# Antibody side chains against a HypC-family chaperone

The target is a hydrogenase formation chaperone of the HypC/HybG/HupF family, and the binder is an antibody Fv. The site covers several strand segments and their neighbouring loops, with both hydrophobic and charged side chains.

Target sequence: MCLALPAQIISIDTNTGMATASVDGVKVEVSLALVDDVEVADYVLVHVGYALNKIDEDEALKTLALFAEAGLTSAA

Starting Fv: VH: EVQLLESGPGLVKPSQTLSLTCTVSGGSVSDDSYSWSWIRQHPGKGLEWIGYIFDNGITRYNPSLKSRVAMSVDTSKNQFSLTLSSVTAADTAVYYCARGRVEYRPLDIWGQGTLVTVSS VL: DIQMTQSPSSLSASVGDRVTIACRASQSVSKYLNWYQQKPGKAPKLLIYAADKLQSGVPSRFSGSGSGTDFTLTISSVRPEDFATYFCQQSAYDPLTFGQGTKVDIK

Modelled complex:
């Protein structure tokens, strides 16, 4: 698992185990098959369409800031 | 002020496709802070959520309707749309479009609603 | 799907009464519970979101409480314009689901 991006859970589908998450406003579909006890508004690390684990908001924001500083999440 | 308005035919024949469009004014369907929903209400009954679409085209549909429903967004017209195929009399209802906030996901702005009757 | 059950189905109140409406979810929805008011011939109007947050422009006599599975909408002193049907709706999971409604009649 080389890179994982923090994302915030927006919605959870009760029928499929899928969720919609947001990375800086960009919606992506993720699978919750590998995690437990995820709720709307939780932050998760996402890799290859899967949520790997929950992280807290402070950790998520620090990681996103580091990625932006290194040019990994910036489109500029 | 943001306003939503439903448009489409009020009468549809059985087995045909119901098509509705919601026009957004005072705001943008491209705003990534919102989702765009369709909800219906059968005569004298409760509310049934049909589905929503995000600014980038990701959709979620009520499983009870999933095989018959499609939604789309048209950013150039600032509209989002619903099609419901193979309609029957059971699809007769008032159809509302609504804006949902991504945060906490309430439906904070509703259109006035449009009655769609499915009849021969 | 999360089933939402409201009680009572209807009630009558005099102006000035305290009115409470209950909503129960079939499983936990955390704080993701919204309340709407619908008057005859009109679209629903958002009153309360996130269980206890008052929507902008809604009178302060409306309040919400609860978390998990049990929620309450309260009208502290009912007014004639509060005659309507009230719906709860969970927003924690898709599909979004509504309670069956509670009709409030003014005596």
């Amino acid at each position: 698992m080389c890179l994982a991006l923090p994302a915030q859970i927006i919605s959870i589908d009760t029928n499929t185990g899928m969720a919609t998450a947001s990375v800086d406003g960009v919606k992506v579909e993720v699978s919750l098959a590998l995690v437990d006890d995820v709720e709307v508004a939780d932050y998760v690390l996402v890799h290859v369409g899967y949520a790997l684990n929950k992280i807290d908001e402070d950790e998520a924001l620090k990681t996103l800031a580091l990625f932006a500083e290194a040019g990994l999440t910036s489109a500029a | 002020e943001v306003q939503l308005l439903e448009s489409g035919p009020g009468l549809v024949k059985p087995s045909q496709t119901l098509s509705l469009t919601c026009t957004v004014s005072g705001g943008s369907v491209s705003d990534d802070s919102y989702s765009w929903s369709w909800i219906r209400q059968h005569p004298g009954k409760g509310l049934e959520w049909i589905g929503y679409i995000f600014d980038n085209g990701i959709t979620r549909y009520n499983p009870s309707l999933k095989s018959r429903v499609a939604m789309s967004v048209d950013t150039s017209k600032n509209q989002f749309s619903l099609t419901l195929s193979s309609v029957t009399a059971a699809d007769t209802a008032v159809y509302y479009c609504a804006r949902g906030r991504v945060e906490y996901r309430p439906l904070d702005i509703w259109g006035q609603g449009t009655l769609v009757t499915v009849s021969s | 799907d999360i089933q939402m059950t409201q009680s009572p189905s209807s009630l009558s109140a005099s102006v000035g009464d305290r009115v409470t409406i209950a909503c129960r979810a079939s499983q936990s929805v955390s704080k993701y519970l919204n309340w709407y008011q619908q008057k005859p011939g009109k679209a629903p109007k958002l009153l309360i979101y996130a269980a206890d947050k008052l929507q902008s422009g809604v009178p302060s006599r409306f309040s919400g409480s609860g978390s998990g599975t049990d929620f309450t909408l309260t009208i502290s002193s009912v007014r004639p314009e509060d005659f309507a049907t009230y719906f709860c709706q969970q927003s924690a999971y898709d599909p979004l689901t509504f309670g069956q409604g509670t009709k409030v009649d003014i005596k």

Numbering runs sequentially along each chain rather than following an antibody scheme. All structures here are computed, and each effect comes from a model's assessment of the interface, not from a measurement. Each variant is compared with the parent sequence, meaning the best design up to that point.

## Light A92M + D94Q

What happens when two light CDR3 residues grow longer? The predicted effect is strongly negative. In the parent, light Ala92 only grazes target Ile12 and Val40, while light Asp94 forms backbone hydrogen bonds with target Ile12 and Thr14. The variant has no reliable pose, perhaps because longer side chains disturb this close approach of backbones.

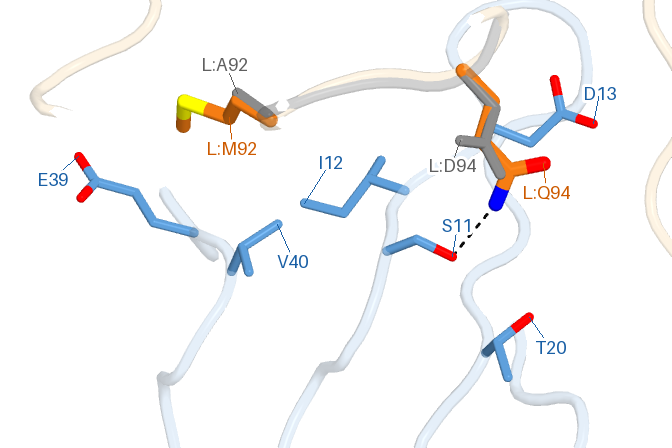
Light A92M + D94Q near target Ser11, Ile12, Asp13 and Val40, with old side chains in gray, new ones in orange and target residues in blue. In every panel, a dashed line is a polar contact in that particular model; the discussion ignores those that don't recur across predictions.

## Heavy R60W + R105I

How does the antibody fare with hydrophobic residues replacing two arginines? Predicted affinity decreases sharply. Heavy Arg60 normally forms salt bridges with target Asp13 and Glu29 and a hydrogen bond with Thr20. Heavy Arg105 lies against target Ile10 and Ser11, bonding to the Ile10 backbone. Neither replacement can reproduce those polar contacts, and the model cannot place the variant with confidence.

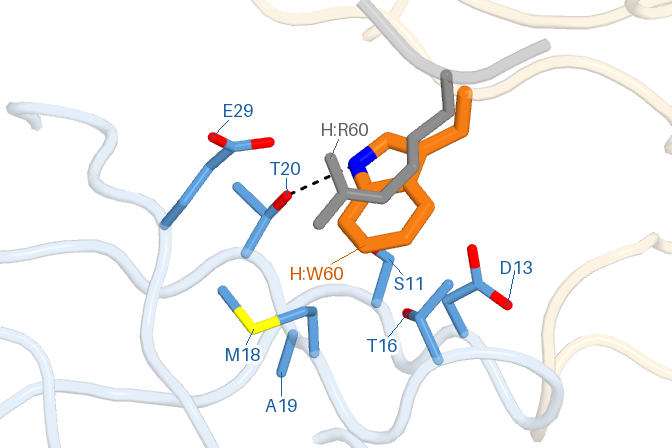
Heavy R60W beside target Asp13, Thr20 and Glu29.

## Light Y32D + A92F

What if one light-chain position loses an aromatic ring and another gains one? The pair is predicted to be deleterious. Light Tyr32 rests on target Val40 and hydrogen-bonds to its backbone. A short, charged aspartate seems a poor partner for valine, and phenylalanine may crowd position 92, but the pose is too uncertain to tell.

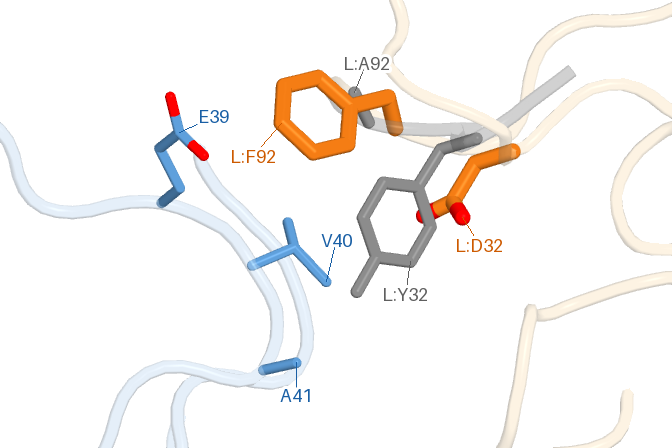
Light Y32D + A92F near target Glu39, Val40 and Ala41.

## Light Y32V + D94H

How do valine and histidine do at these positions? The modelled interaction gets much weaker, with no dependable pose. Valine gives up the hydroxyl of light Tyr32, and histidine puts a ring where light Asp94 meets the target backbone at Ile12 and Thr14. Either swap could be responsible.

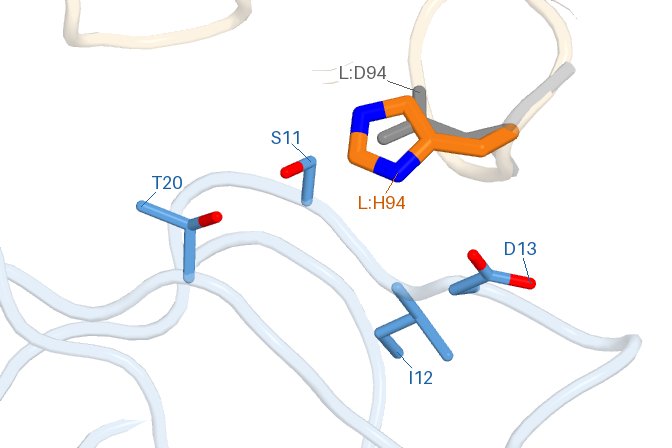
Light D94H beside target Ser11, Ile12 and Asp13.

## Heavy N56Y + I58N

What follows from changing two nearby heavy CDR2 residues? The predicted effect is strongly negative. In the parent, heavy Asn56 bonds to the backbone of target Lys27, and heavy Ile58 covers target Lys27, Val28 and Glu29. The variant finds no convincing pose, possibly because a compact hydrogen-bonding group becomes bulky while a hydrophobic contact turns polar.

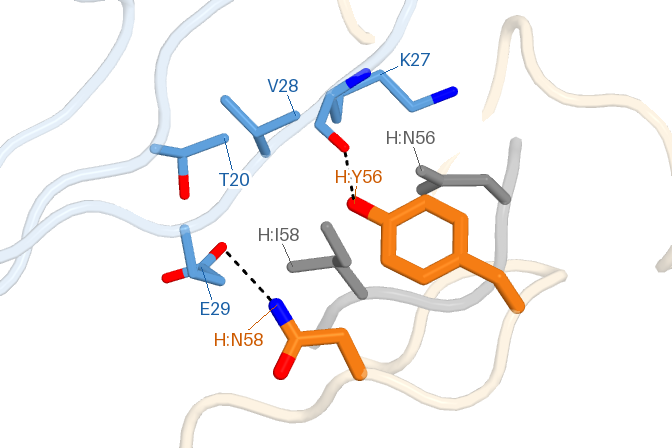
Heavy N56Y + I58N along target Lys27, Val28 and Glu29.

## Light Y32D + D94N

What is the effect of removing an acid at 94 and adding one at 32? Predicted affinity falls steeply, and the pose is unresolved. Light Tyr32 can no longer offer its ring to target Val40. The loss exceeds that of Y32D + A92F, hinting that even the similarly sized asparagine is a poor substitute for light Asp94.

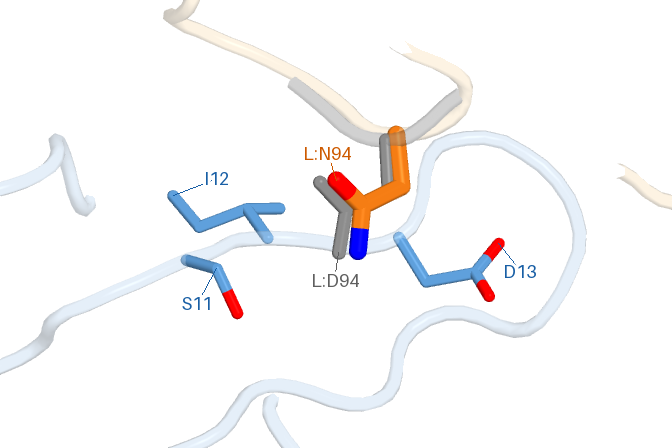
Light D94N, overlaid on the parent's pose, near target Ser11, Ile12 and Asp13.

## Heavy F54Y + light A92S

What does adding a hydroxyl to each chain do? The modelled interaction gets stronger, and this variant becomes the parent sequence. Light Ser92 makes a backbone-to-backbone hydrogen bond with target Ile12, which alanine only brushed. Heavy Tyr54 keeps phenylalanine's packing on target Thr20 and Lys27 but leaves Ile10.

Elsewhere, heavy Arg60 gains a bond to the target Ala19 backbone and heavy Val102 reaches target Lys27, while heavy Arg105 loses its bond to target Ile10. Closer backbone pairing may help, though neither swap can be credited alone.

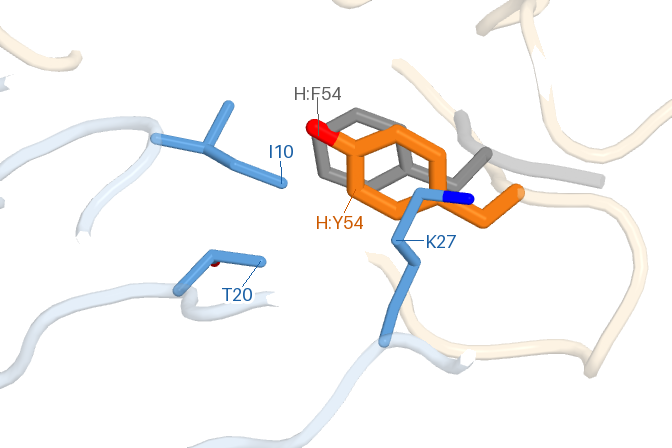
Heavy F54Y among target Ile10, Thr20 and Lys27.

## Heavy Y54L + R60F

How does a more hydrophobic heavy CDR2 perform? Predicted affinity decreases. Heavy Leu54 still meets target Lys27 but loses Thr20, suggesting that a ring spans the two better. Heavy Phe60 lies against target Asp13, giving up arginine's links to Ala19, Thr20 and Glu29. The bond from light Asp1 to target Asn15 also disappears.

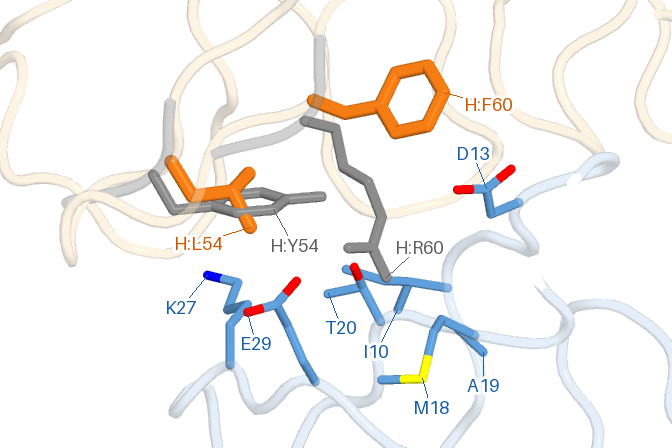
Heavy Y54L + R60F near target Asp13, Thr20, Lys27 and Glu29.

## Light S92V + D94G

What about a branched residue and a glycine in light CDR3? These swaps are predicted to be highly deleterious, and no trustworthy pose emerges. Both parent residues pair with the target backbone, and light Asp94 now also bonds to target Ser11. Glycine removes that side chain and may loosen the loop, while valine may crowd it.

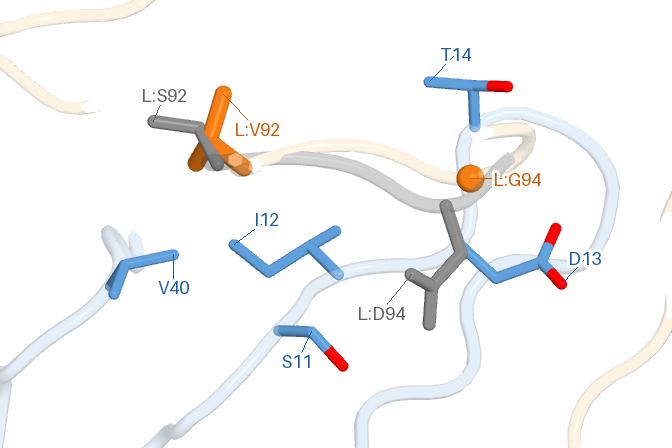
Light S92V + D94G, overlaid on the parent's pose, near target Ser11, Ile12, Thr14 and Val40.

## Heavy D32N + Y52D

What comes of shifting a negative charge from heavy CDR1 to CDR2? The pair is predicted to be about neutral, so the parent sequence stays. Heavy Asn32 keeps aspartate's contacts with target Gly25 and Lys27 and adds a bond to the Gly25 backbone. Heavy Asp52 loses tyrosine's bond to target Ser11. The heavy Asp55 salt bridge to target Lys27 and the heavy Arg60 bond to target Ala19 also go. Gains may offset losses, or these contacts may matter little.

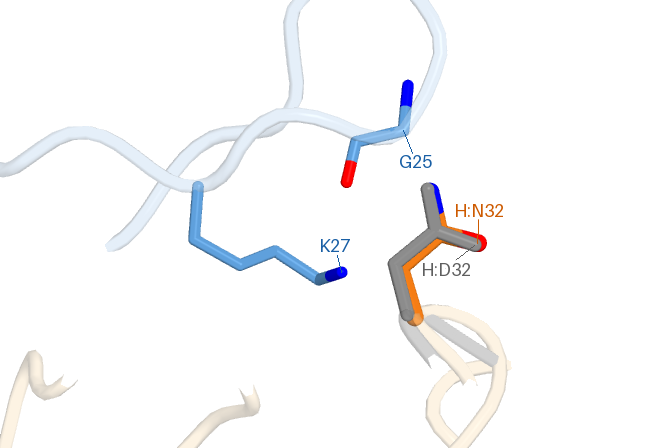
Heavy D32N beside target Gly25 and Lys27.

## Heavy S33D + R60I

What happens when the heavy chain gains an acid and loses a base? Predicted affinity increases, and both swaps are carried forward. Neither serine nor aspartate at heavy 33 steadily contacts the target. Heavy Ile60 only skims target Thr20 and Glu29, surrendering arginine's hydrogen bonds and salt bridge. The contacts do not explain the gain, but that salt bridge appears dispensable.

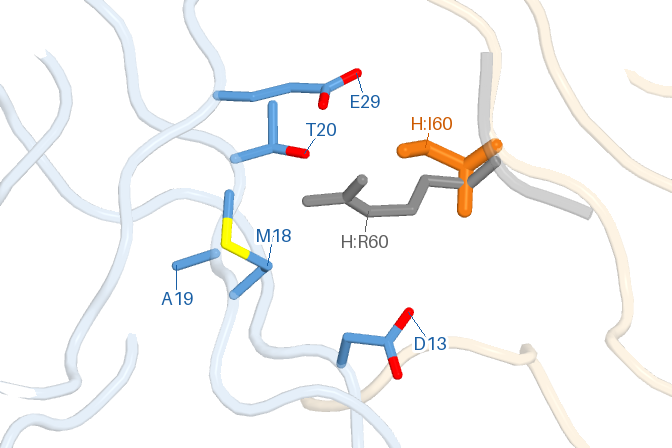
Heavy R60I near target Ala19, Thr20 and Glu29.

## Heavy I58L + light Y93H

How do a leucine isomer swap and a smaller ring fare together? The predicted effect is positive, making this the new parent sequence. Heavy Leu58 keeps target Lys27 and Val28 but drops Glu29, and light His93 keeps target Ile12 but drops Thr14. Both retain a hydrophobic partner and shed a polar one, which may suit the surface, although the source of the gain is unclear.

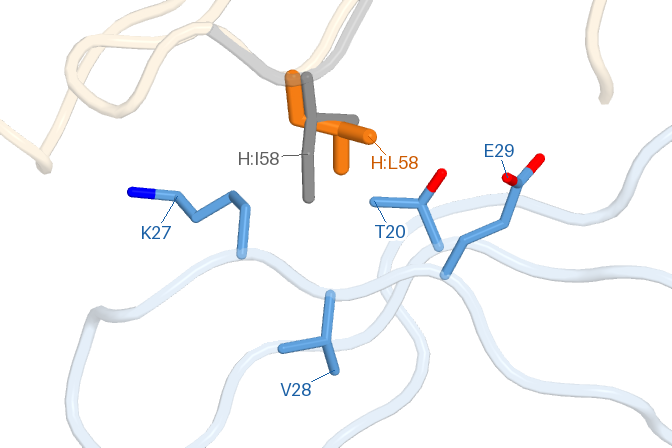
Heavy I58L along target Lys27, Val28 and Glu29.

## Heavy Y54R + light P95F

What do an arginine in heavy CDR2 and a phenylalanine in light CDR3 bring? The modelled interaction gets far weaker, and the pose becomes uncertain. Heavy Tyr54 sits against target Thr20 and Lys27, where arginine could be repelled by the lysine. Light Pro95 hardly reaches target Thr14 and Asn15, but its rigid ring may shape the loop carrying light Asp94.

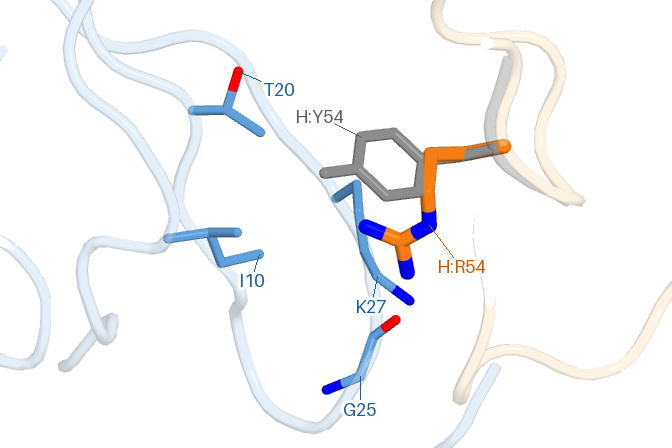
Heavy Y54R, overlaid on the parent's pose, near target Ile10, Thr20 and Lys27.

## Heavy N56D + light S92M

What if an amide becomes an acid and a serine becomes methionine? Predicted affinity decreases greatly. Yet heavy Asp56 still bonds to the target Lys27 backbone, and light Met92 still pairs with target Ile12. Heavy Val102 loses target Lys27, while heavy Arg105 and light Tyr32 regain backbone bonds to target Ile10 and Val40, respectively. These contacts do not account for so large a drop.

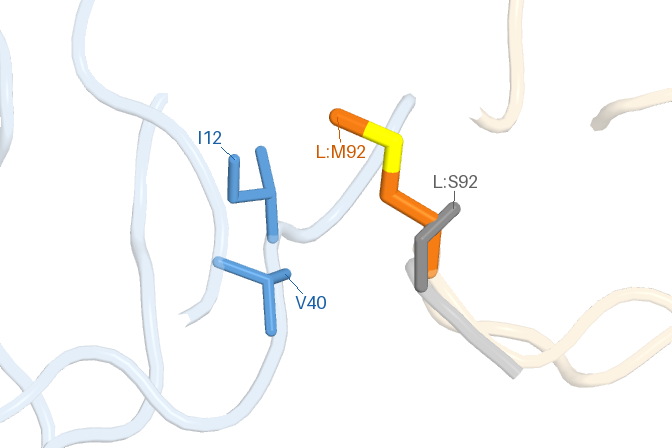
Light S92M beside target Ile12 and Val40.

## Heavy D55G + light Y32V

How does trimming a side chain on each chain play out? The predicted effect is negative. Heavy Gly55 loses aspartate's salt bridge with target Lys27, while light Val32 still touches target Val40. Heavy Tyr104 gains contact with target Ala41 and heavy Arg105 bonds to the target Ile10 backbone, without making up the difference. The missing bridge may contribute, but it also vanishes in the neutral D32N + Y52D variant, so the smaller light residue or glycine's flexibility could matter too.

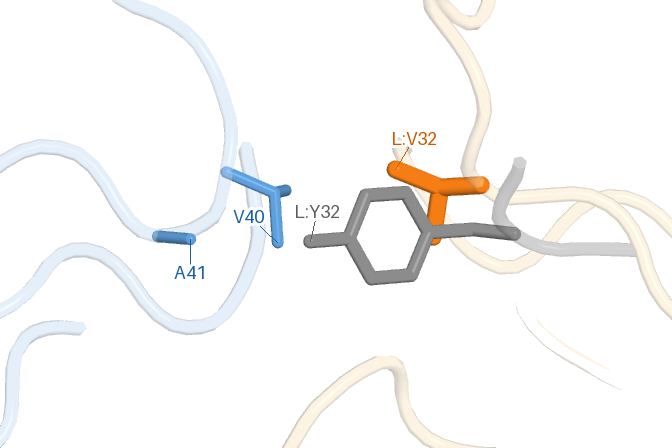
Light Y32V near target Val40 and Ala41.

## Heavy L58P + I60T

What do proline and threonine do in heavy CDR2? They are predicted to be strongly deleterious together. Heavy Pro58 keeps target Lys27 but loses Val28, heavy Thr60 retains only a faint touch on target Thr20, and heavy Val102 loses target Lys27. Reduced hydrophobic packing is a plausible cause, as is proline distorting the backbone.

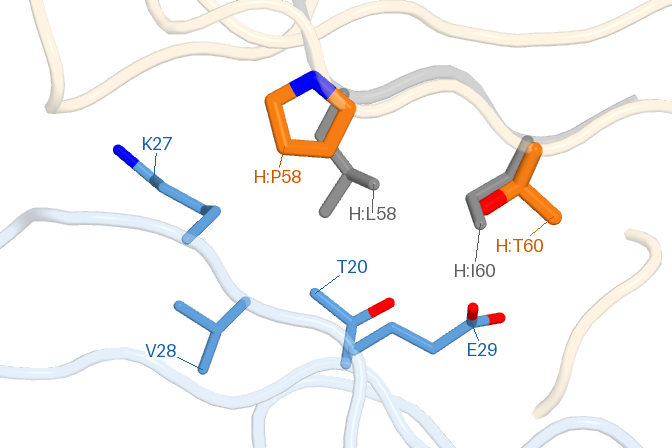
Heavy L58P + I60T near target Thr20, Lys27, Val28 and Glu29.

## Heavy D32G + R105M

What follows when two charged heavy-chain residues become uncharged? The modelled interaction gets much weaker, leaving no credible pose. In the parent, heavy Asp32 contacts target Gly25 and makes a backbone bond with Lys27, while heavy Arg105 lies on target Ile10 and Ser11. Glycine may loosen CDR1, and methionine lacks arginine's charged tip, but their effects cannot be separated.

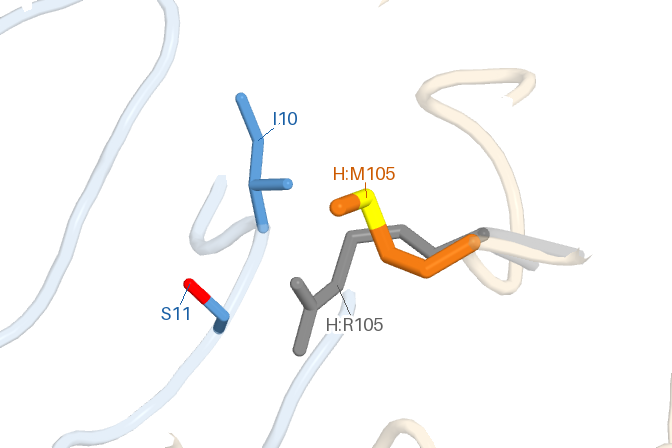
Heavy R105M, overlaid on the parent's pose, beside target Ile10 and Ser11.

## What this target wants from a binder

The best design carries heavy S33D + F54Y + I58L + R60I and light A92S + Y93H. Its predicted affinity is far higher than that of the starting Fv, and its modelled interface is confident.

Best design: VH: EVQLLESGPGLVKPSQTLSLTCTVSGGSVSDDDYSWSWIRQHPGKGLEWIGYIYDNGLTIYNPSLKSRVAMSVDTSKNQFSLTLSSVTAADTAVYYCARGRVEYRPLDIWGQGTLVTVSS VL: DIQMTQSPSSLSASVGDRVTIACRASQSVSKYLNWYQQKPGKAPKLLIYAADKLQSGVPSRFSGSGSGTDFTLTISSVRPEDFATYFCQQSSHDPLTFGQGTKVDIK

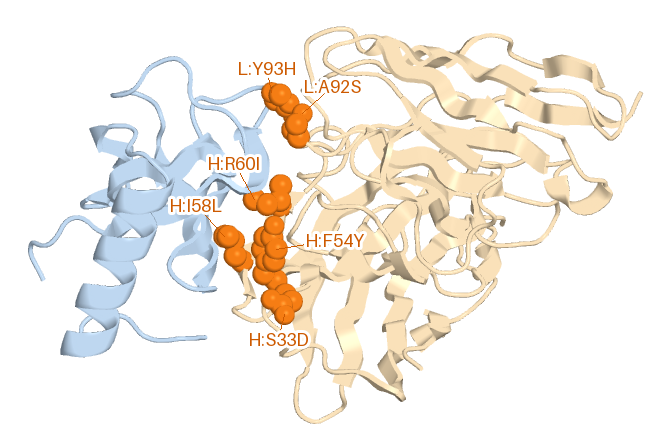
The whole final complex, with the target in pale blue, the binder in pale orange and side chains that differ from the start as orange spheres.

Because every variant combines two swaps, preferences at single positions remain inferences. Along target Ser11 to Thr14, the predictions favor a light CDR3 that pairs with the backbone: a small serine at 92, a ring such as histidine at 93, and aspartate at 94, probably supported by Pro95. Every variant that replaces light Asp94, or puts methionine, phenylalanine or valine at light 92, fares worse. Light Tyr32 is favored against target Val40.

Around target Lys27, the predictions favor an aromatic ring at heavy 54, aspartate at 55, asparagine at 56 and an aliphatic residue at 58 that also reaches target Val28. Heavy 32 appears to accept aspartate or asparagine, and heavy Val102 and Arg105 cover target Ile10. Heavy 60 does not seem to need a charge, since isoleucine is carried forward, although variants with aromatic residues or threonine there lose ground.

The predictions argue against glycine at these contact positions, proline or asparagine at heavy 58, a positive charge at heavy 54, and replacing heavy Arg105 with a hydrophobic residue.